The target is a protein from Selenomonadaceae that contains a ribosomal protein eL8/eL30/eS12/Gadd45 domain. The binding site is mostly helical: a helix near the N-terminus supplies much of it, and later helices and nearby loops complete the surface. The binder is a nanobody (VHH) of 123 residues. Every structure and binding outcome described here is computed, not measured.

Target sequence: MNEQKIFNLLGMAQRAGRIASGDFAVTKAVEGKKARLLLVAKDASEETRKRYRQLAAKAKIELFYLGDRELLGHCIGKDFRAVAAVLDAGFANAIAKHCRSDSDTGVD

Starting nanobody: QVQLVESGGGMVQPGGSLRLSCAASGFRLGSHNLHWVRRAPGKGPEWVSTIDGEDDDTYYADSVKGRFTISRDNAKNTLYLQMNSLKPEDTALYYCAKFANDYYPKRDDLPYWGQGTQVTVSS

The two are predicted to dock like this:
Amino acid sequence: MNEQKIFNLLGMAQRAGRIASGDFAVTKAVEGKKARLLLVAKDASEETRKRYRQLAAKAKIELFYLGDRELLGHCIGKDFRAVAAVLDAGFANAIAKHCRSDSDTGVD
Amino acid sequence: QVQLVESGGGMVQPGGSLRLSCAASGFRLGSHNLHWVRRAPGKGPEWVSTIDGEDDDTYYADSVKGRFTISRDNAKNTLYLQMNSLKPEDTALYYCAKFANDYYPKRDDLPYWGQGTQVTVSS
Repeated sequence: MNEQKIFNLLGMAQRAGRIASGDFAVTKAVEGKKARLLLVAKDASEETRKRYRQLAAKAKIELFYLGDRELLGHCIGKDFRAVAAVLDAGFANAIAKHCRSDSDTGVD
Repeated sequence: QVQLVESGGGMVQPGGSLRLSCAASGFRLGSHNLHWVRRAPGKGPEWVSTIDGEDDDTYYADSVKGRFTISRDNAKNTLYLQMNSLKPEDTALYYCAKFANDYYPKRDDLPYWGQGTQVTVSS
């Protein structure tokens, strides 16, 4: 996984207005079928991680764990963030490609 | 200092084409993320397209995919937006934009952009 490239892409997507972050905005984006990809901080609580795994599975959205709450928030110009949703297919596909890169290849 | 000057706008009929230019000075385009943003009458800014400074990958708002193409010419230090199959809803003031930090937005992250170039699509 190339985390630096993923954080750069998240920053670009945020500037494009294509990121929702935090529990309320992300849940709303998923329920409204606007979310294309979910990213959850690795240091998020197990309850939070389970909640978003279930939400993503129900909505058939890919989910990856990335960085920590500080890094995830900072790459999109926020304070700590446990979760972010990518709202654009182009950015979502590029980010997911880097999340699945060589060191994380297992299933798909 | 960083300056961006947009040009190439004008009036066209629906279905027409225009190519916008954005001339940069004070920095080299080829290593930076660059954006097109538009502002329609009475509306806030709307992201149109981005080109990635590292790999030249391109990204587009859904409303323009397949019709618009972002590109750059590093020798001329100029960013372009080729706009085809123009529609009345594309009528807007178009800006190119660059942020001070290509990677991480800050809370007070403000873009550099020019005066914009007007595109009007009307019969």

Numbering runs sequentially along each chain, with no antibody scheme. In the starting model, the nanobody's CDR3 gathers around target R15, with binder D109 forming a salt bridge to it. Acidic CDR2 residues face target K5, N33 in CDR1 meets target N8 and M12, and framework W47 rests on target A16, R18 and F91. All swaps are in the nanobody, and each mutant is made from, and compared with, the best design so far.

What does P105->L, in CDR3, do to the starting design?

Result: Predicted affinity is about unchanged. Proline lies against target G11, R15, C75 and I76, with a backbone hydrogen bond to G77. Leucine covers much the same patch, trading C75 for Q14 and moving the backbone bond to target H74, which binder Y104 now also touches. The exchange appears to be even, and proline stays.

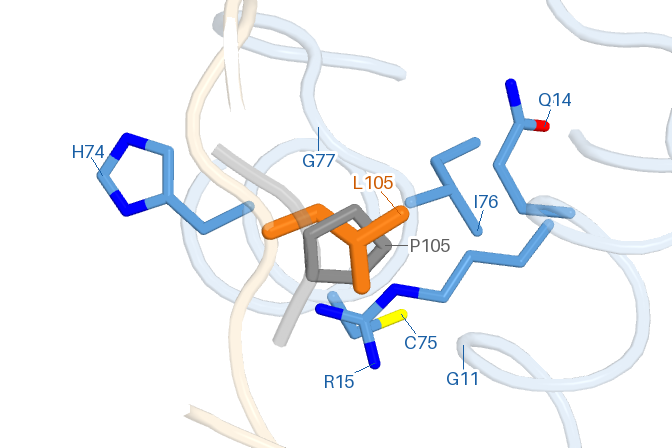
P105->L with target G11, Q14, R15 and H74 to G77; in close-ups the old side chain is gray, the new one orange and target residues blue. The close-ups each come from a single predicted structure, whose polar contacts are dashed; a bond that most other predictions lack is treated as absent in the text.

How does the neighboring swap Y104->F fare?

Result: It brings a predicted gain and is carried forward. Tyrosine contacts target C75, whereas phenylalanine reaches both C75 and F7, and binder P105 adds a contact with target Q14. Removing the hydroxyl probably lets the ring settle better against this nonpolar patch.

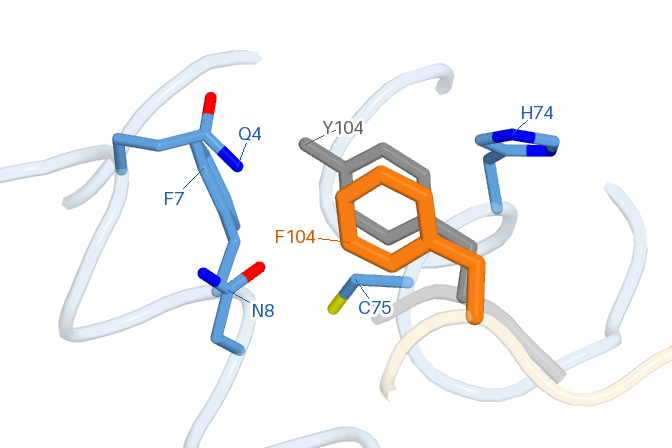
Y104->F beside target Q4, F7, N8, H74 and C75.

What follows from F99->G + F104->R, both in CDR3?

Result: Predicted affinity falls sharply. Binder F99 had rested on target R15, and F104 on target F7 and C75, but the mutant cannot be placed reliably. Glycine removes one ring and arginine puts a charge in place of the other, so either could be responsible.

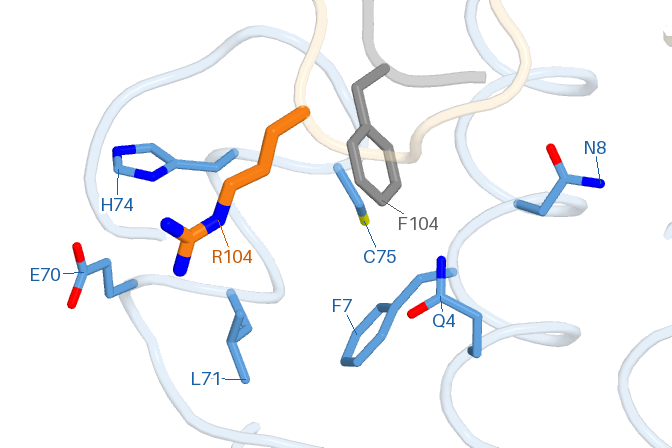
F104->R with target Q4, F7, N8, E70, L71, H74 and C75.

In CDR2, what is the effect of D52->T?

Result: The swap is computed to be strongly unfavorable. Aspartate forms a salt bridge with target K5 and touches M12, while threonine yields no dependable model of the complex. The lost charge may matter, as may the fit of a side chain that branches close to the backbone.

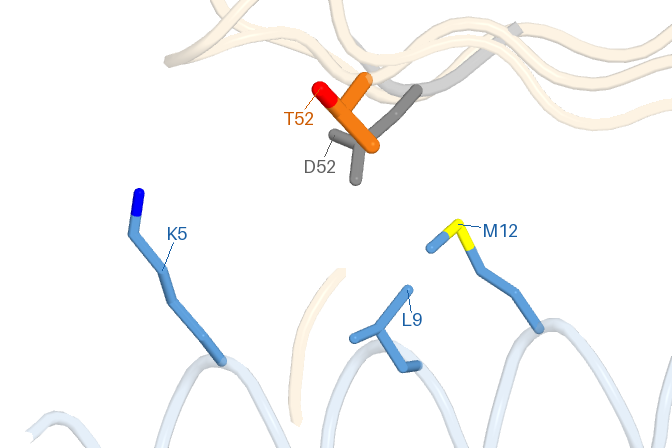
D52->T near target K5, L9 and M12.

How does CDR3 respond to N101->L + D102->Y?

Result: There is a large predicted loss. Both original residues engage target R15 through backbone hydrogen bonds, and the mutant's placement is uncertain. Such bonds depend on loop shape, which these small polar side chains may support. The effects of the two swaps cannot be separated.

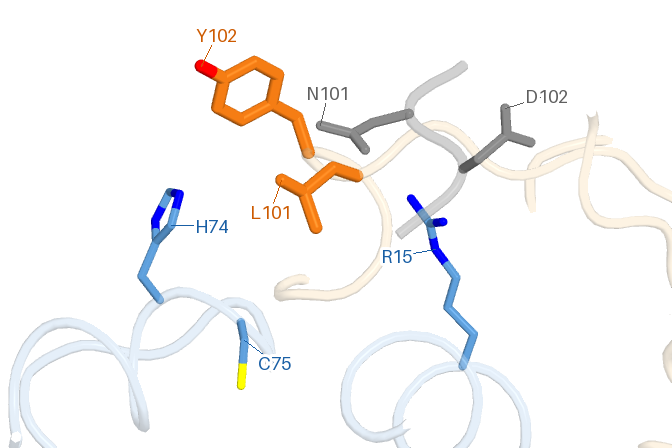
N101->L + D102->Y laid onto the earlier design's pose, with target R15, H74 and C75.

What happens with Y59->D in CDR2?

Result: Predicted affinity drops steeply, and no trustworthy binding arrangement emerges. Tyrosine covers target G90, F91 and A94, a nonpolar stretch of helix. A short, charged aspartate would cover little of it and be costly to bury.

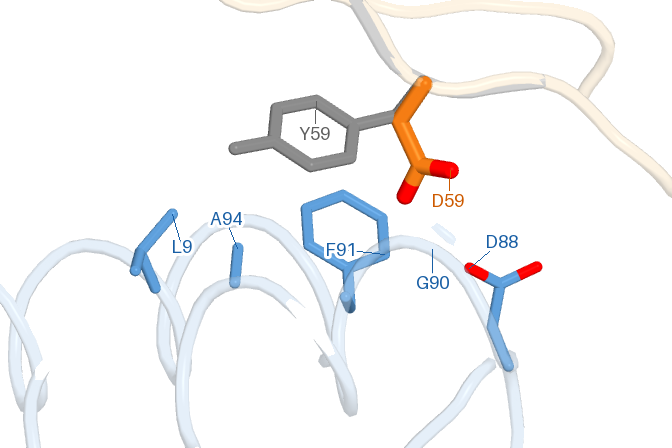
Y59->D overlaid on the earlier pose, with target L9, D88, G90, F91 and A94.

Does Y103->N, in CDR3, change the prediction?

Result: It is computed to be about neutral, and tyrosine stays. The ring leans on target N8, whereas asparagine only grazes N8, G11 and R15. Binder F104 gains a backbone hydrogen bond to target R15 as binder R107 loses a salt bridge to target D79. These changes may cancel, or the ring may contribute little.

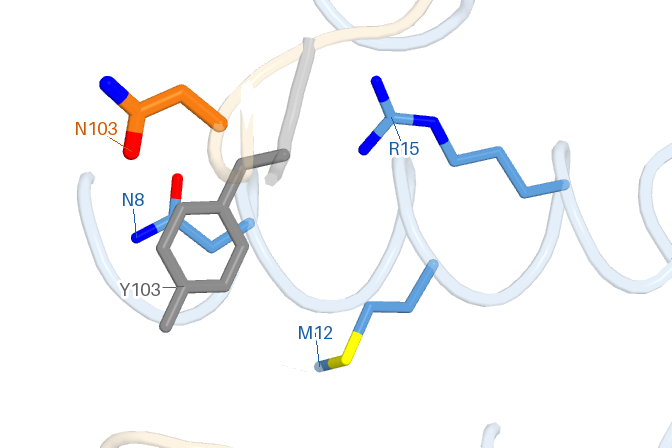
Y103->N alongside target N8, M12 and R15.

What comes of F99->Y in CDR3?

Result: Predicted affinity rises, and Y99 joins F104 in the best design so far. Both rings lie against target R15, so the contacts do not explain the gain. Aromatic faces generally pair well with arginine's flat, charged group, and tyrosine preserves that chemistry.

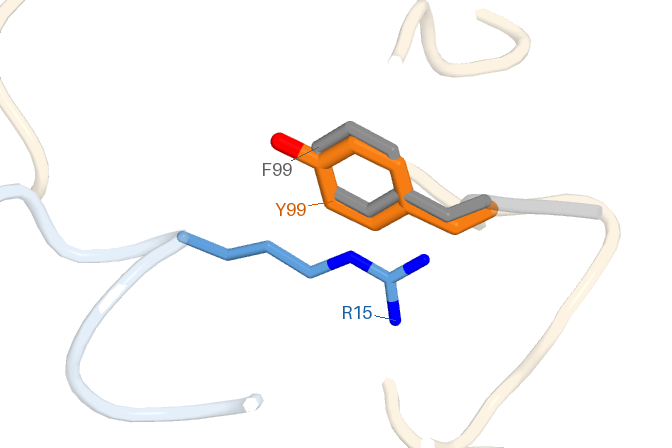
F99->Y next to target R15.

How does Y59->W + F104->Y, spanning CDR2 and CDR3, compare?

Result: The pair is computed to be unfavorable. Tryptophan keeps target G90, F91 and A94 and adds L9 and M12. Binder Y103 also reaches M12, but binder N33 and D52 lose it, and E54 loses its salt bridge to target K5. Tyrosine at 104 keeps target C75 and hydrogen-bonds to Q4 while giving up F7 and H74. Because this reverses an earlier favorable swap, the loss cannot be pinned on tryptophan.

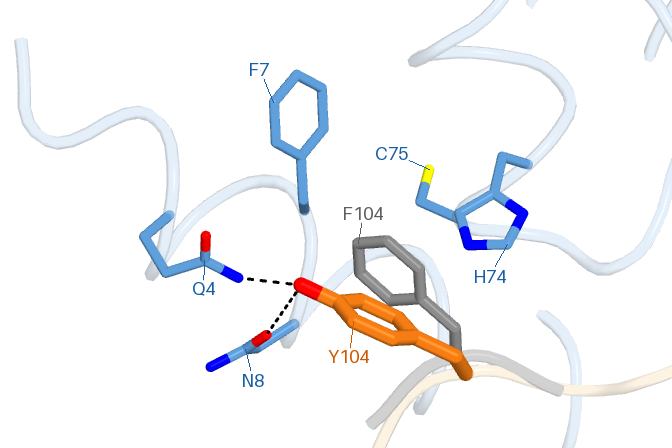
F104->Y among target Q4, F7, N8, H74 and C75.

What does R107->K do in CDR3?

Result: Predicted affinity holds level, so arginine remains. Arginine only brushes target G77, while lysine forms a salt bridge with target D79. Charge pairs open to water often yield little net benefit, which may be the case here.

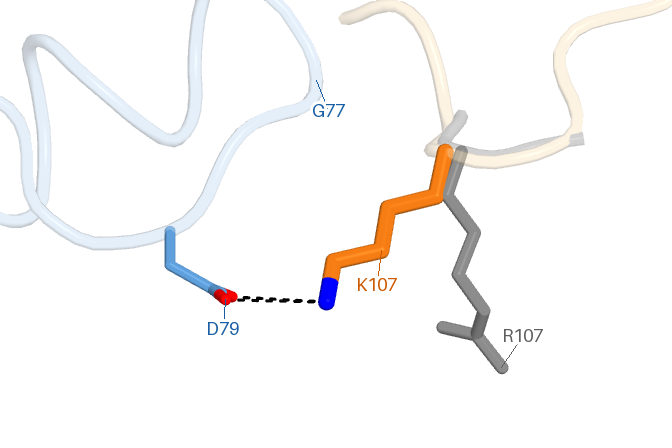
R107->K near target G77 and D79.

Where does the CDR3 swap Y99->T lead?

Result: It produces a large predicted loss. Tyrosine's contact with target R15 gives way to a complex too uncertain to interpret. Since phenylalanine also serves here, and the mutant containing glycine also fares badly, the position seems to need a broad aromatic face.

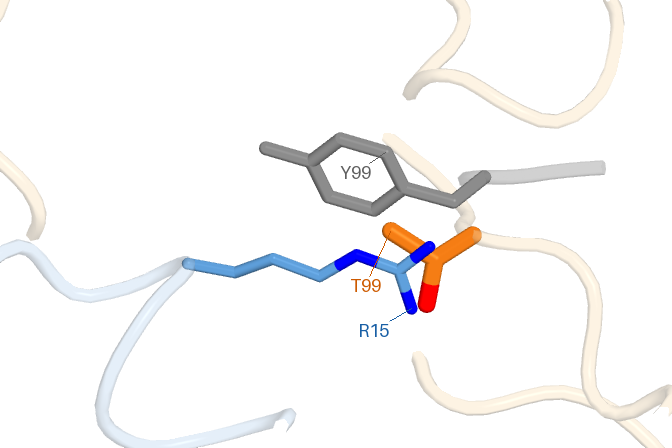
Y99->T placed on the earlier design's pose, with target R15.

What is the outcome of N101->P in the same loop?

Result: This swap is computed to be highly unfavorable. Asparagine has a backbone hydrogen bond to target R15, and with proline the nanobody finds no convincing position. Proline restricts the backbone and lacks an amide hydrogen, so it may disturb the loop shape around R15.

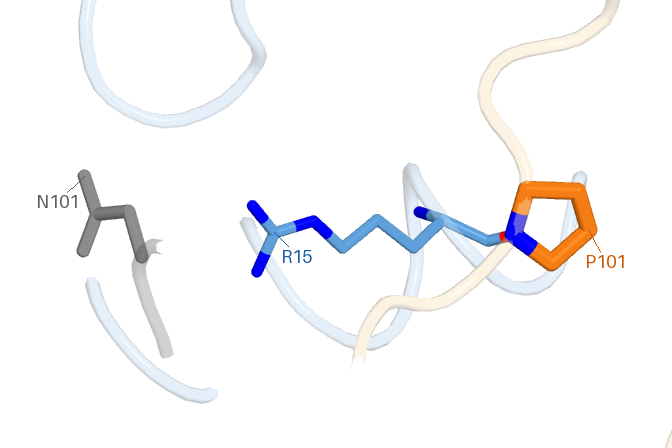
N101->P superimposed on the earlier pose, beside target R15.

How does D52->I fare in CDR2?

Result: Predicted affinity falls. Aspartate's salt bridge to target K5 and its contact with M12 dwindle to light touches, and binder E54 also loses its bridge to K5. Isoleucine, like threonine, is uncharged and branches near the backbone, and either feature could unsettle this loop.

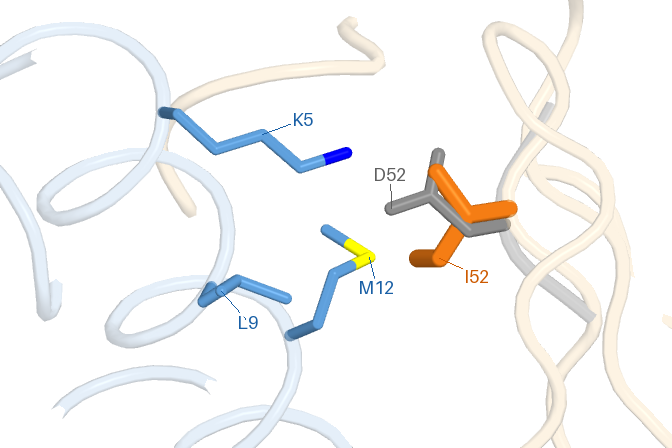
D52->I with target K5, L9 and M12.

What about Y59->S, also in CDR2?

Result: The predicted loss is large, with no reliable placement on the target. Serine retains a hydroxyl but lacks the ring that covers target G90, F91 and A94. As neutral serine and charged aspartate both do poorly, the missing ring is the likelier common cause.

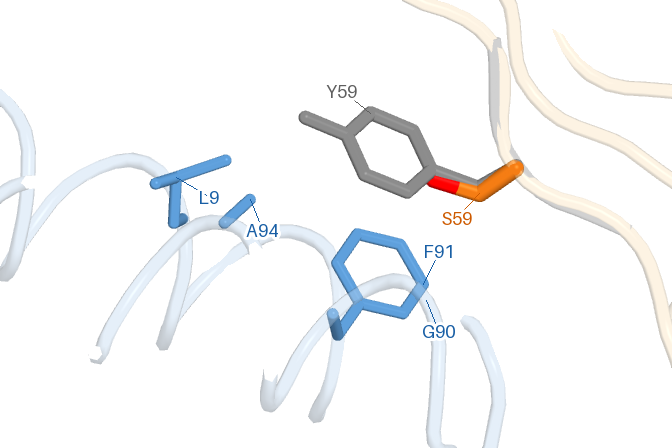
Y59->S laid over the earlier pose, with target L9, G90, F91 and A94.

What happens when CDR2 and CDR3 change together in D52->G + Y103->R?

Result: The pair is computed to be favorable, and both swaps are carried forward. Where tyrosine touched target N8, arginine lies along F7 and N8 and hydrogen-bonds to both the side chain and backbone of Q4. Glycine gives up the salt bridge to target K5 and scarcely reaches M12, and binder E54 loses its bridge too. However, binder T50 and Y59 now contact M12, and N33 gains a hydrogen bond to target N8. The K5 bridges are thus dispensable in this setting, perhaps because glycine leaves room for its neighbors to approach.

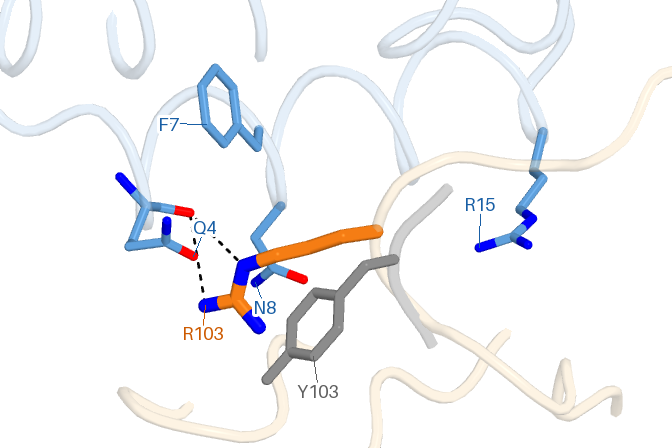
Y103->R with target Q4, F7, N8 and R15.

With G52 in place, what does R103->Y do?

Result: It gives a predicted loss. Tyrosine touches target Q4, F7 and N8 and still hydrogen-bonds to Q4, but the bond to that residue's backbone disappears, as does binder P105's contact with target G77. This isolates a benefit of arginine when G52 is present, plausibly from its reach and multiple hydrogen-bond donors. Glycine's own contribution remains unsettled.

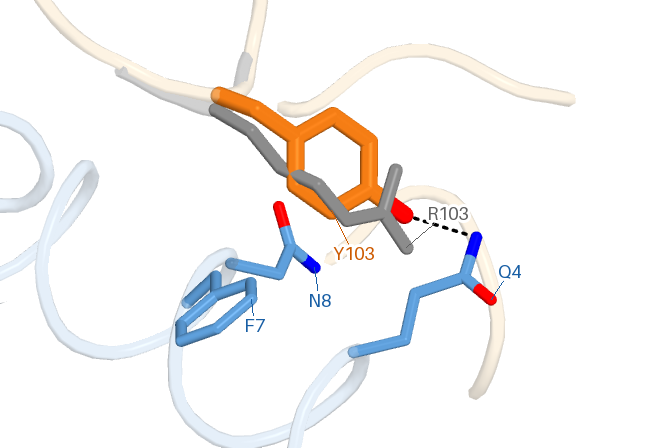
R103->Y beside target Q4, F7 and N8.

How does P105->H affect CDR3's hold on the target?

Result: Predicted affinity falls a long way. Histidine keeps proline's contacts with target Q14, R15, I76 and G77, and adds hydrogen bonds to R15 and the backbone of H74. Yet it loses target G11, and binder F104 loses target F7. Leucine kept G11 and was tolerated earlier, so a polar ring may fit this spot less well than an aliphatic side chain.

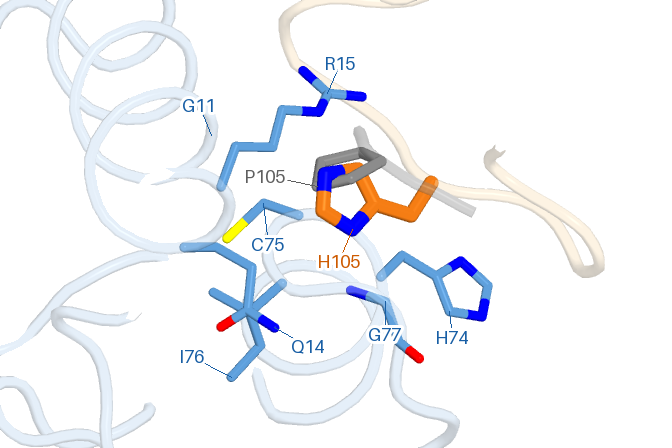
P105->H amid target G11, Q14, R15 and H74 to G77.

What does R107->K do in a design carrying G52 and R103?

Result: There is essentially no predicted change, and arginine is retained. Lysine replaces faint contacts with target G77 and D79 by a salt bridge to D79, while binder P105 loses contact with target I76 and G77. Any benefit from the bridge may be offset by that looser packing.

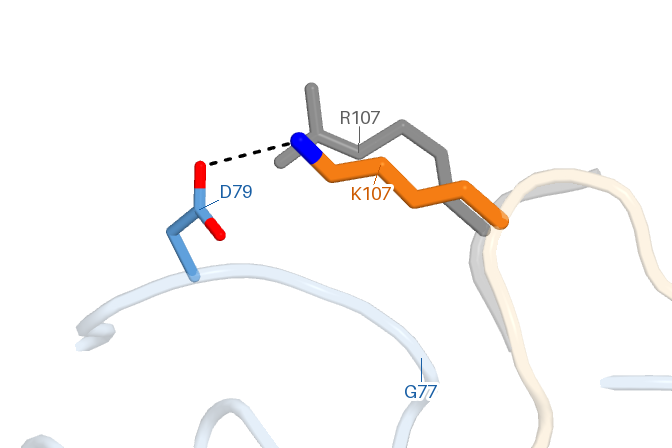
R107->K alongside target G77 and D79.

The best design overall carries D52->G + F99->Y + Y103->R + Y104->F. It shows a large predicted gain over the start, and its interface is modelled with confidence.

Final nanobody: QVQLVESGGGMVQPGGSLRLSCAASGFRLGSHNLHWVRRAPGKGPEWVSTIGGEDDDTYYADSVKGRFTISRDNAKNTLYLQMNSLKPEDTALYYCAKYANDRFPKRDDLPYWGQGTQVTVSS

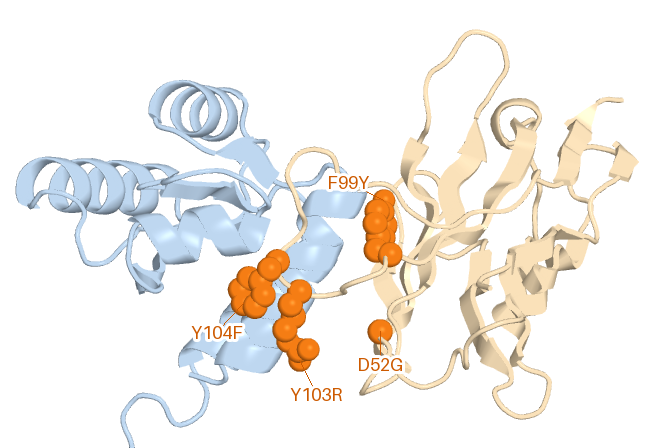
The whole final complex, with the target pale blue, the binder pale orange and side chains that differ from the start as orange spheres.

The predictions favor a binder that surrounds target R15 and covers the nonpolar patches nearby. Around R15, that means an aromatic ring at binder position 99, preferably tyrosine, with N101 and D102 keeping their backbone hydrogen bonds and proline or leucine at 105. Phenylalanine at 104 suits target F7, H74 and C75, while tyrosine at 59 covers target L9, M12, G90, F91 and A94. Arginine at 103, together with glycine at 52, is favored and reaches target Q4. Binder N33, W47, T50 and D109 also contribute contacts, although no mutant tests them.

The predictions argue against small side chains at 59 or 99, proline at 101, histidine at 105, and threonine or isoleucine at 52. They also give little reason to pursue a salt bridge to target D79, or to accept new hydrogen bonds at the expense of close packing against target F7 and G11.